# Nanobody designs against a BACON domain-containing protein

The target was a BACON domain-containing protein from Bacteroidota.

Target sequence: MWKYFMIILTAMCCVCCKEKNTLPLKISTRQIEVAKAGGEYNVTITGDKWWLLPYVMIDRKYIDEVKVSYEGEGNKKLPVKIEGEWFTLLQKDNETLYIKIAGNDTGKDRTLLILLQSYNYFPDVLVIQKGK

Starting nanobody, numbered sequentially along the chain: QVQLQESGGGLVQAGGSLRLSCAASGTISKILVMGWYRQAPGKEREFVAAIDSKGSAIYADSVKGRFTISRDNAKNTVYLQMNSLKPEDTAVYYCAVLVIDVDTGTKTLYWGQGTQVTVSS

None of these binders was made or tested; all structures and binding effects are predictions.

## Design 1: V33K

According to the structural model, V33K greatly decreased binding relative to the starting nanobody, which remained the reference. The binder's Val33, in CDR1, had rested against target Leu53, Gln117 and Phe122. The lysine variant could not be positioned reliably, so its contacts were unknown. Burying a long, charged side chain in this largely nonpolar patch was probably costly.

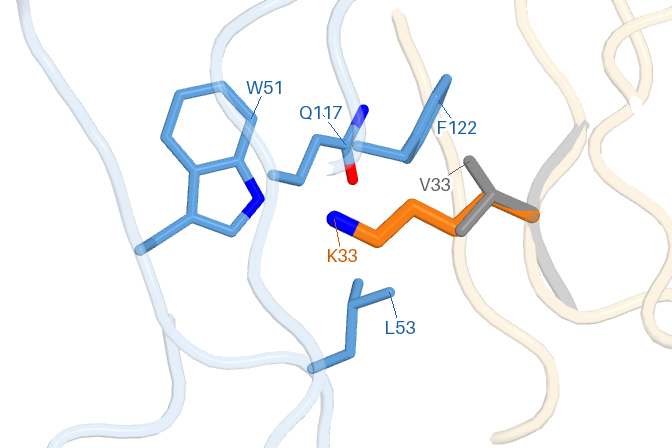
V33K laid onto the earlier pose near target Trp51, Leu53, Gln117 and Phe122, with the old side chain gray, the new one orange and target residues blue. These views use one predicted model apiece and draw its polar contacts as dashes; some don't hold up in repeat predictions, and the text doesn't count them.

## Design 2: V33I+S56A

The V33I+S56A variant was expected to bind less tightly than the reference and was dropped. Ile33 touched the same target residues as valine. In CDR2, Ala56 lay against target Tyr70 but lacked serine's hydrogen bond to the backbone of target Lys77. Neighboring binder Ala57 also lost its backbone bond to target Asn75. A loosened CDR2 was plausible, although neither change was tried alone.

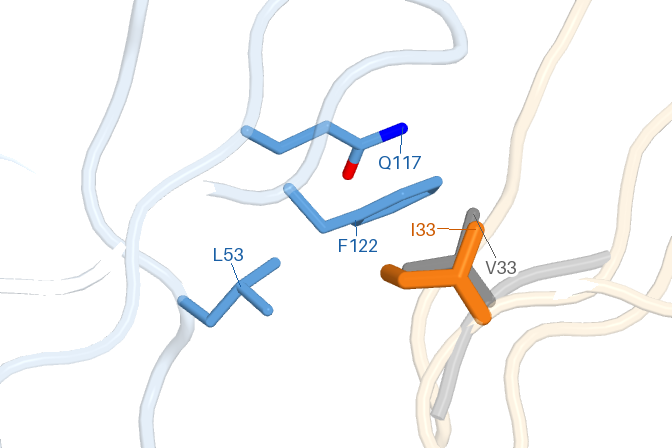
V33I beside target Leu53, Gln117 and Phe122.

## Design 3: G55P+G105Y

G55P+G105Y weakened predicted binding, leaving the reference in place. In CDR3, Gly105 had only grazed target Met57, whereas Tyr105 reached target Met57, Arg60 and Leu113 and hydrogen-bonded to the Arg60 backbone. In CDR2, Pro55 made no lasting contact, and binder Ser56 and Ala57 lost their hydrogen bonds to the target. Replacing flexible glycine with rigid proline may have distorted that loop, outweighing the tyrosine's gains.

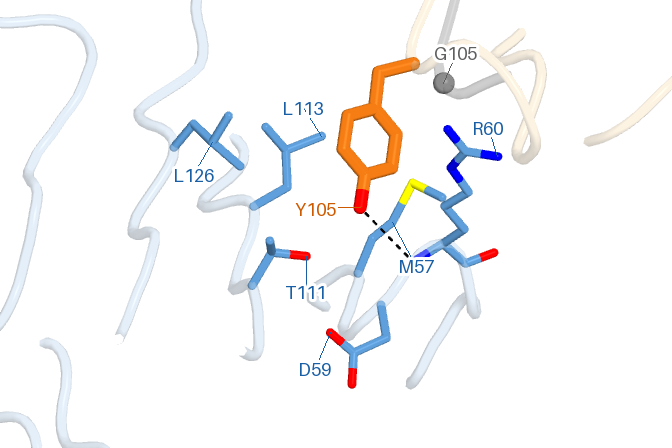
G105Y near target Met57, Arg60 and Leu113, with the old binder laid onto the new pose.

## Design 4: Y59L+V102S

With Y59L+V102S, computed affinity roughly matched the reference, and the pair was not kept. Leu59 in CDR2 gave up tyrosine's contact with target Lys76. Ser102 in CDR3 merely brushed target Tyr62 and its neighbors, where valine had sat against the ring. Neither original contact appeared essential.

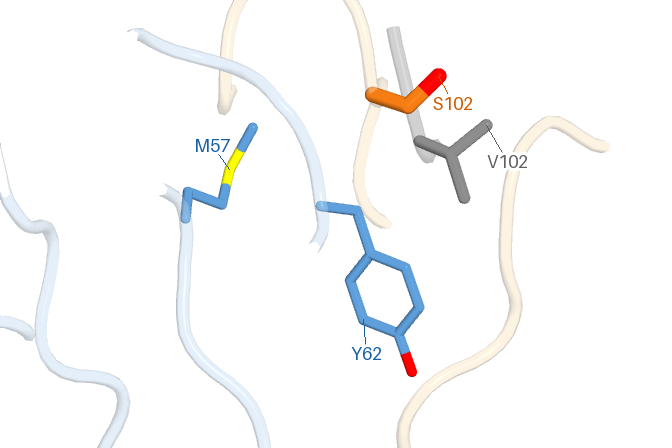
V102S near target Met57 and Tyr62.

## Design 5: D52T+S53T

In the structural model, D52T+S53T increased binding, and this design became the reference. Both CDR2 residues kept their partners: Thr52 lay against target Pro54, and Thr53 hydrogen-bonded to target Tyr55 through both backbone and side chain. Binder Ala57 gained contact with target Asn75, and binder Ile100 with target Tyr62. Removing a charge beside proline may have helped, as may steadying the loop with branched side chains, but the two changes could not be credited separately.

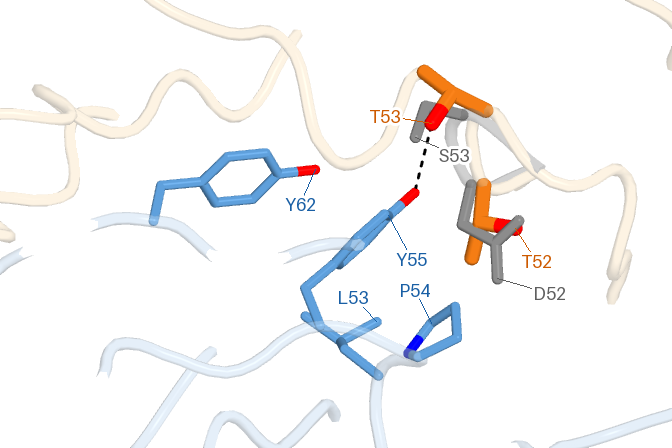
D52T+S53T beside target Leu53, Pro54, Tyr55 and Tyr62.

## Design 6: L32I

The L32I variant was predicted to bind about as well as the reference and was not adopted. Like leucine, Ile32 in CDR1 touched target Tyr55 and Tyr62 and bonded to Tyr55 through its own backbone. Binder Val33 lost contact with target Gln117 at no evident cost.

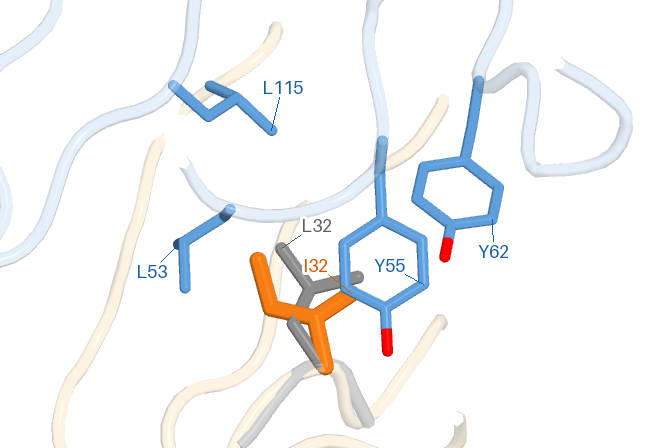
L32I near target Tyr55, Tyr62 and Leu115, with the old binder laid onto the new pose.

## Design 7: T52V+Y59W

T52V+Y59W weakened modelled binding and was set aside. Trp59 lay against target Asn75 and Lys76, where the reference's tyrosine only skimmed Asn75. Val52 still touched target Pro54, but binder Lys54 lost its hydrogen bond to that proline's backbone, and binder Ala57 slipped off target Asn75. The larger ring's contacts apparently did not compensate.

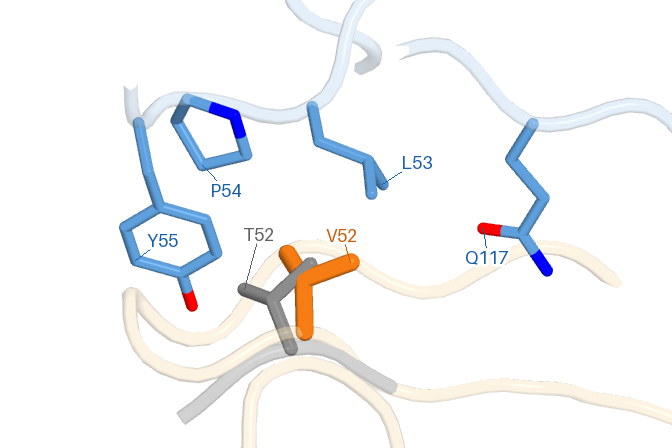
T52V near target Leu53, Pro54 and Tyr55, with the old binder laid onto the new pose.

## Design 8: T52V

With T52V alone, predicted affinity fell below the reference, which stayed unchanged. Contact with target Pro54 persisted, but the same losses at binder Lys54 and Ala57 recurred, so valine could account for the previous result. Valine resembles threonine in shape but has a methyl in place of the hydroxyl. That polar group probably helped organize CDR2, even without a hydrogen bond of its own to the target.

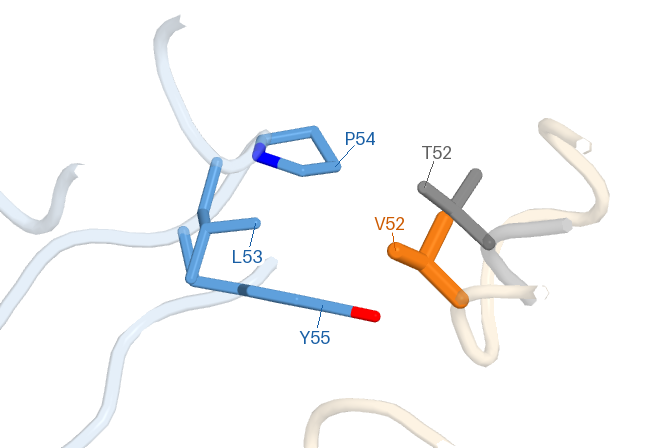
T52V beside target Leu53, Pro54 and Tyr55.

## Design 9: L32G+G55S

According to the model, L32G+G55S sharply decreased binding, so neither change was retained. Gly32 kept the backbone bond to target Tyr55 but lost leucine's nonpolar contacts with target Tyr55 and Tyr62. Ser55 lacked even glycine's glancing contact with target Asn75, and binder Lys54 left the Tyr55 surface. Extra flexibility in CDR1, strain in CDR2, or both could have been responsible.

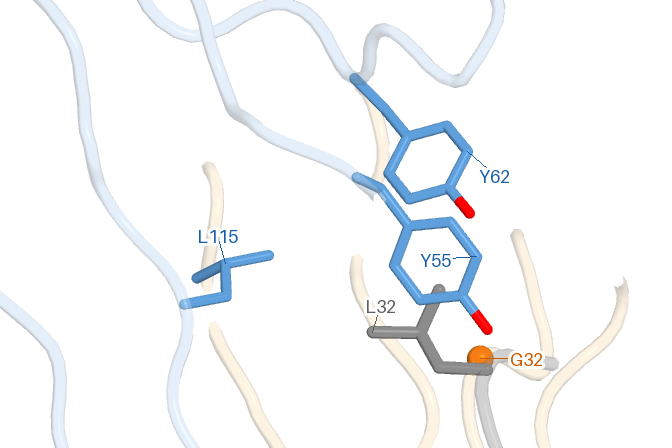
L32G near target Tyr55, Tyr62 and Leu115.

## Design 10: I58N

The I58N variant was expected to bind more tightly than the reference and replaced it. Ile58 in CDR2 had touched target Lys49 and Trp51. Asn58 instead met target Trp51 and Leu78 and hydrogen-bonded to target Lys76. Binder Phe47, Thr52 and Ser56 gained contacts with target Trp51, Tyr55 and Tyr70, respectively, although binder Ser56 and Ala57 lost hydrogen bonds. Removing the branched side chain may have let this face settle more closely.

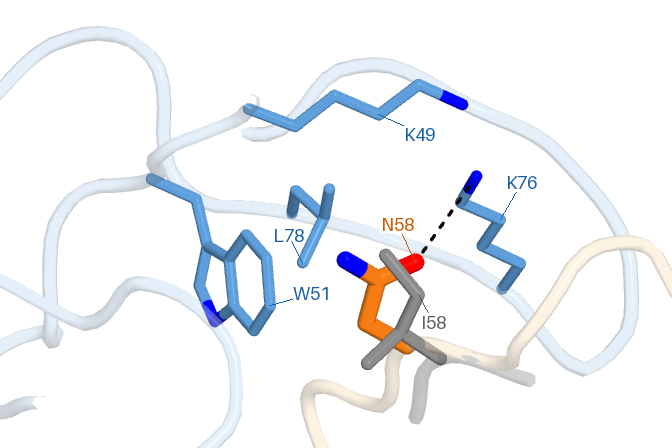
I58N among target Lys49, Trp51, Lys76 and Leu78.

## Design 11: T52W

T52W reduced predicted binding and was discarded. Threonine had touched target Pro54 and Tyr55, and tryptophan added target Trp51, Leu53 and Leu78. However, binder Lys54 lost both its bond to the target Pro54 backbone and its contact with target Tyr55. The bulky ring seemed to gain its contacts by displacing useful neighbors.

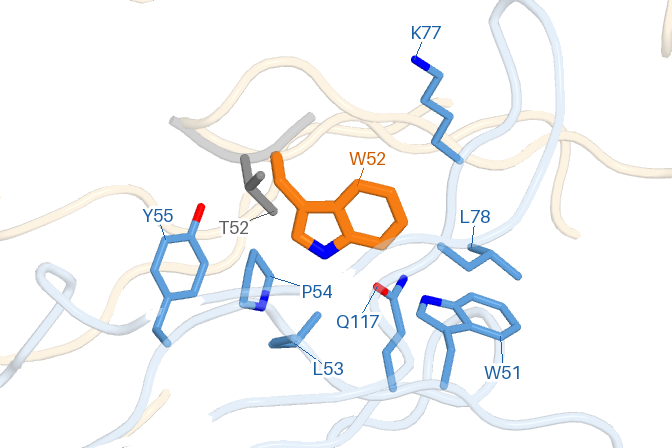
T52W among target Trp51, Leu53, Pro54, Tyr55 and Leu78.

## Design 12: L32N

With L32N, computed affinity rose, making this design the reference. Asn32 kept the backbone bond to target Tyr55, while binder Ile31 took over leucine's contacts with target Tyr55 and Tyr62. Binder Lys54 traded a hydrogen bond to the backbone of target Asp64 for a salt bridge with that residue, and binder Asn58 lost its bond to target Lys76.

Asparagine probably allowed a favorable CDR1 rearrangement. The L32G+G55S design had shed the same leucine contacts without Ile31 stepping in, which suggested that covering the tyrosines mattered more than which residue did so.

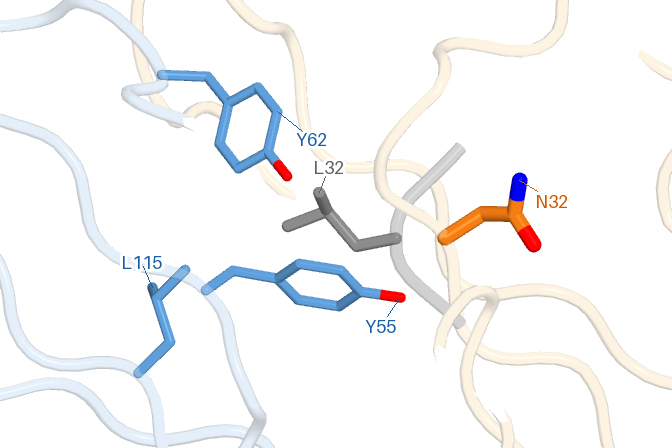
L32N near target Tyr55, Tyr62 and Leu115.

## Design 13: N58A

The structural model indicated that N58A left binding essentially unaffected, and the reference kept asparagine. Both side chains touched target Trp51 and Leu78. The amide therefore seemed dispensable here, consistent with the earlier gain having come from removing isoleucine's bulk.

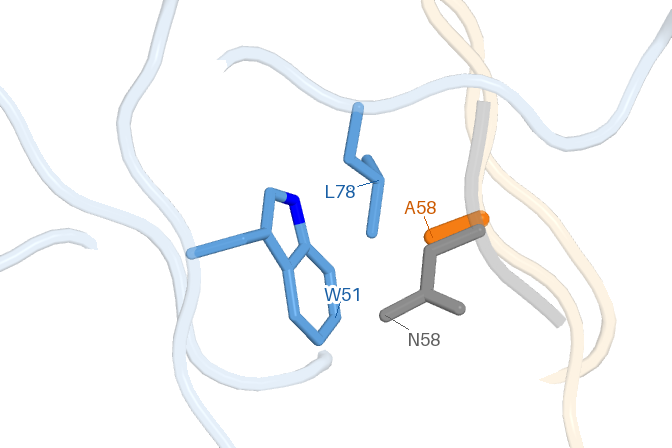
N58A beside target Trp51 and Leu78.

## Design 14: T52I

The T52I variant was predicted to bind far less tightly than the reference and was not carried forward. Ile52 still touched target Pro54 but no longer reached target Tyr55. Binder Lys54 lost contact with both, including its hydrogen bond to the Pro54 backbone. Valine, tryptophan and isoleucine had each broken this bond, whereas aspartate and threonine preserved it, suggesting that the loop needed a small polar residue at 52.

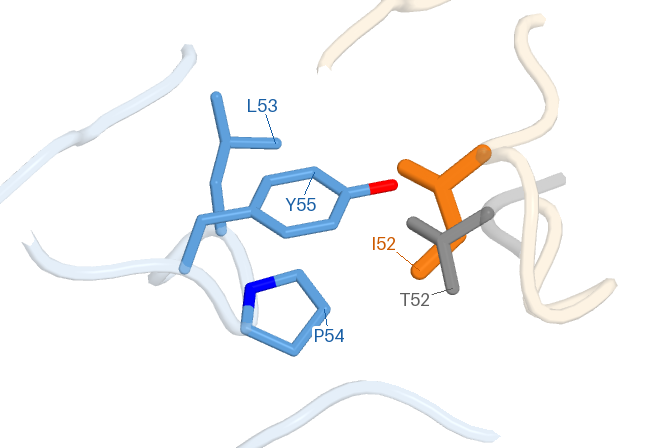
T52I beside target Leu53, Pro54 and Tyr55.

## Design 15: K54F+D103Q

K54F+D103Q greatly weakened predicted binding, and the reference stood. Phe54 in CDR2 still lay against target Pro54 and Tyr55, but could supply neither lysine's hydrogen bond to the Pro54 backbone nor its salt bridge with target Asp64. In CDR3, Gln103 lost aspartate's salt bridge with target Lys61 and only grazed target Met57 and Arg60. Losing both charge pairs probably explained the drop, though their shares were unresolved.

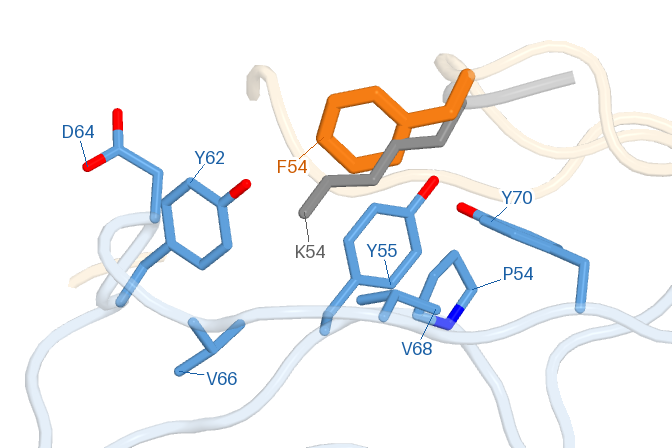
K54F near target Pro54, Tyr55, Tyr62 and Asp64.

## The best design

The best design carried L32N+D52T+S53T+I58N. It was predicted to bind far better than the starting nanobody, with a confidently modelled interface.

Final sequence: QVQLQESGGGLVQAGGSLRLSCAASGTISKINVMGWYRQAPGKEREFVAAITTKGSANYADSVKGRFTISRDNAKNTVYLQMNSLKPEDTAVYYCAVLVIDVDTGTKTLYWGQGTQVTVSS

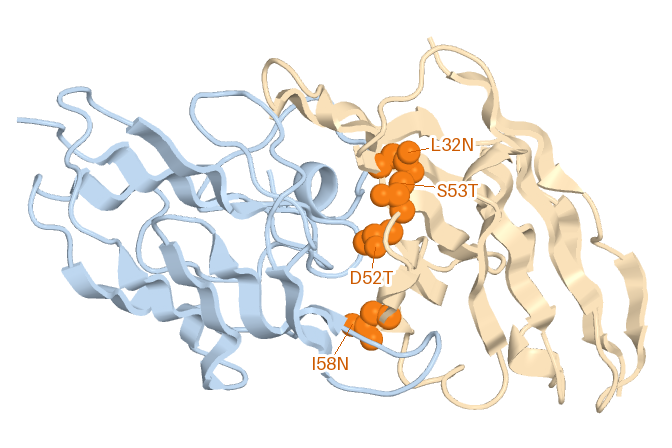
The final complex, with the target pale blue, the binder pale orange and side chains that differ from the start as orange spheres.

## What this target wanted from a binder

The predictions favored a close fit around target Pro54, Tyr55 and Tyr62. Binder Ile31 covered the tyrosines, while the Asn32 backbone and Thr53 hydrogen-bonded to Tyr55. Small, polar Thr52 appeared to support binder Lys54, which bonded to the target Pro54 backbone and paired with target Asp64. At binder position 58, compact asparagine or alanine suited target Trp51 and Leu78.

Binder Val33 and Leu98 provided nonpolar contact with target Phe122, and framework Tyr37 and Phe47 engaged target Tyr119. Binder Asp61, Asp103 and Lys107 paired with target Lys49, Lys61 and Asp124, respectively, although none was changed alone. Binder positions 59 and 102 seemed more forgiving.

The predictions disfavored lysine at binder position 33, hydrophobic replacements at 52, and removing the charges at 54 and 103 together. Both designs that replaced binder Gly55 also fared worse, though each carried another change. Added bulk was unfavorable whenever it came with the loss of CDR2's hydrogen bonds around target Pro54.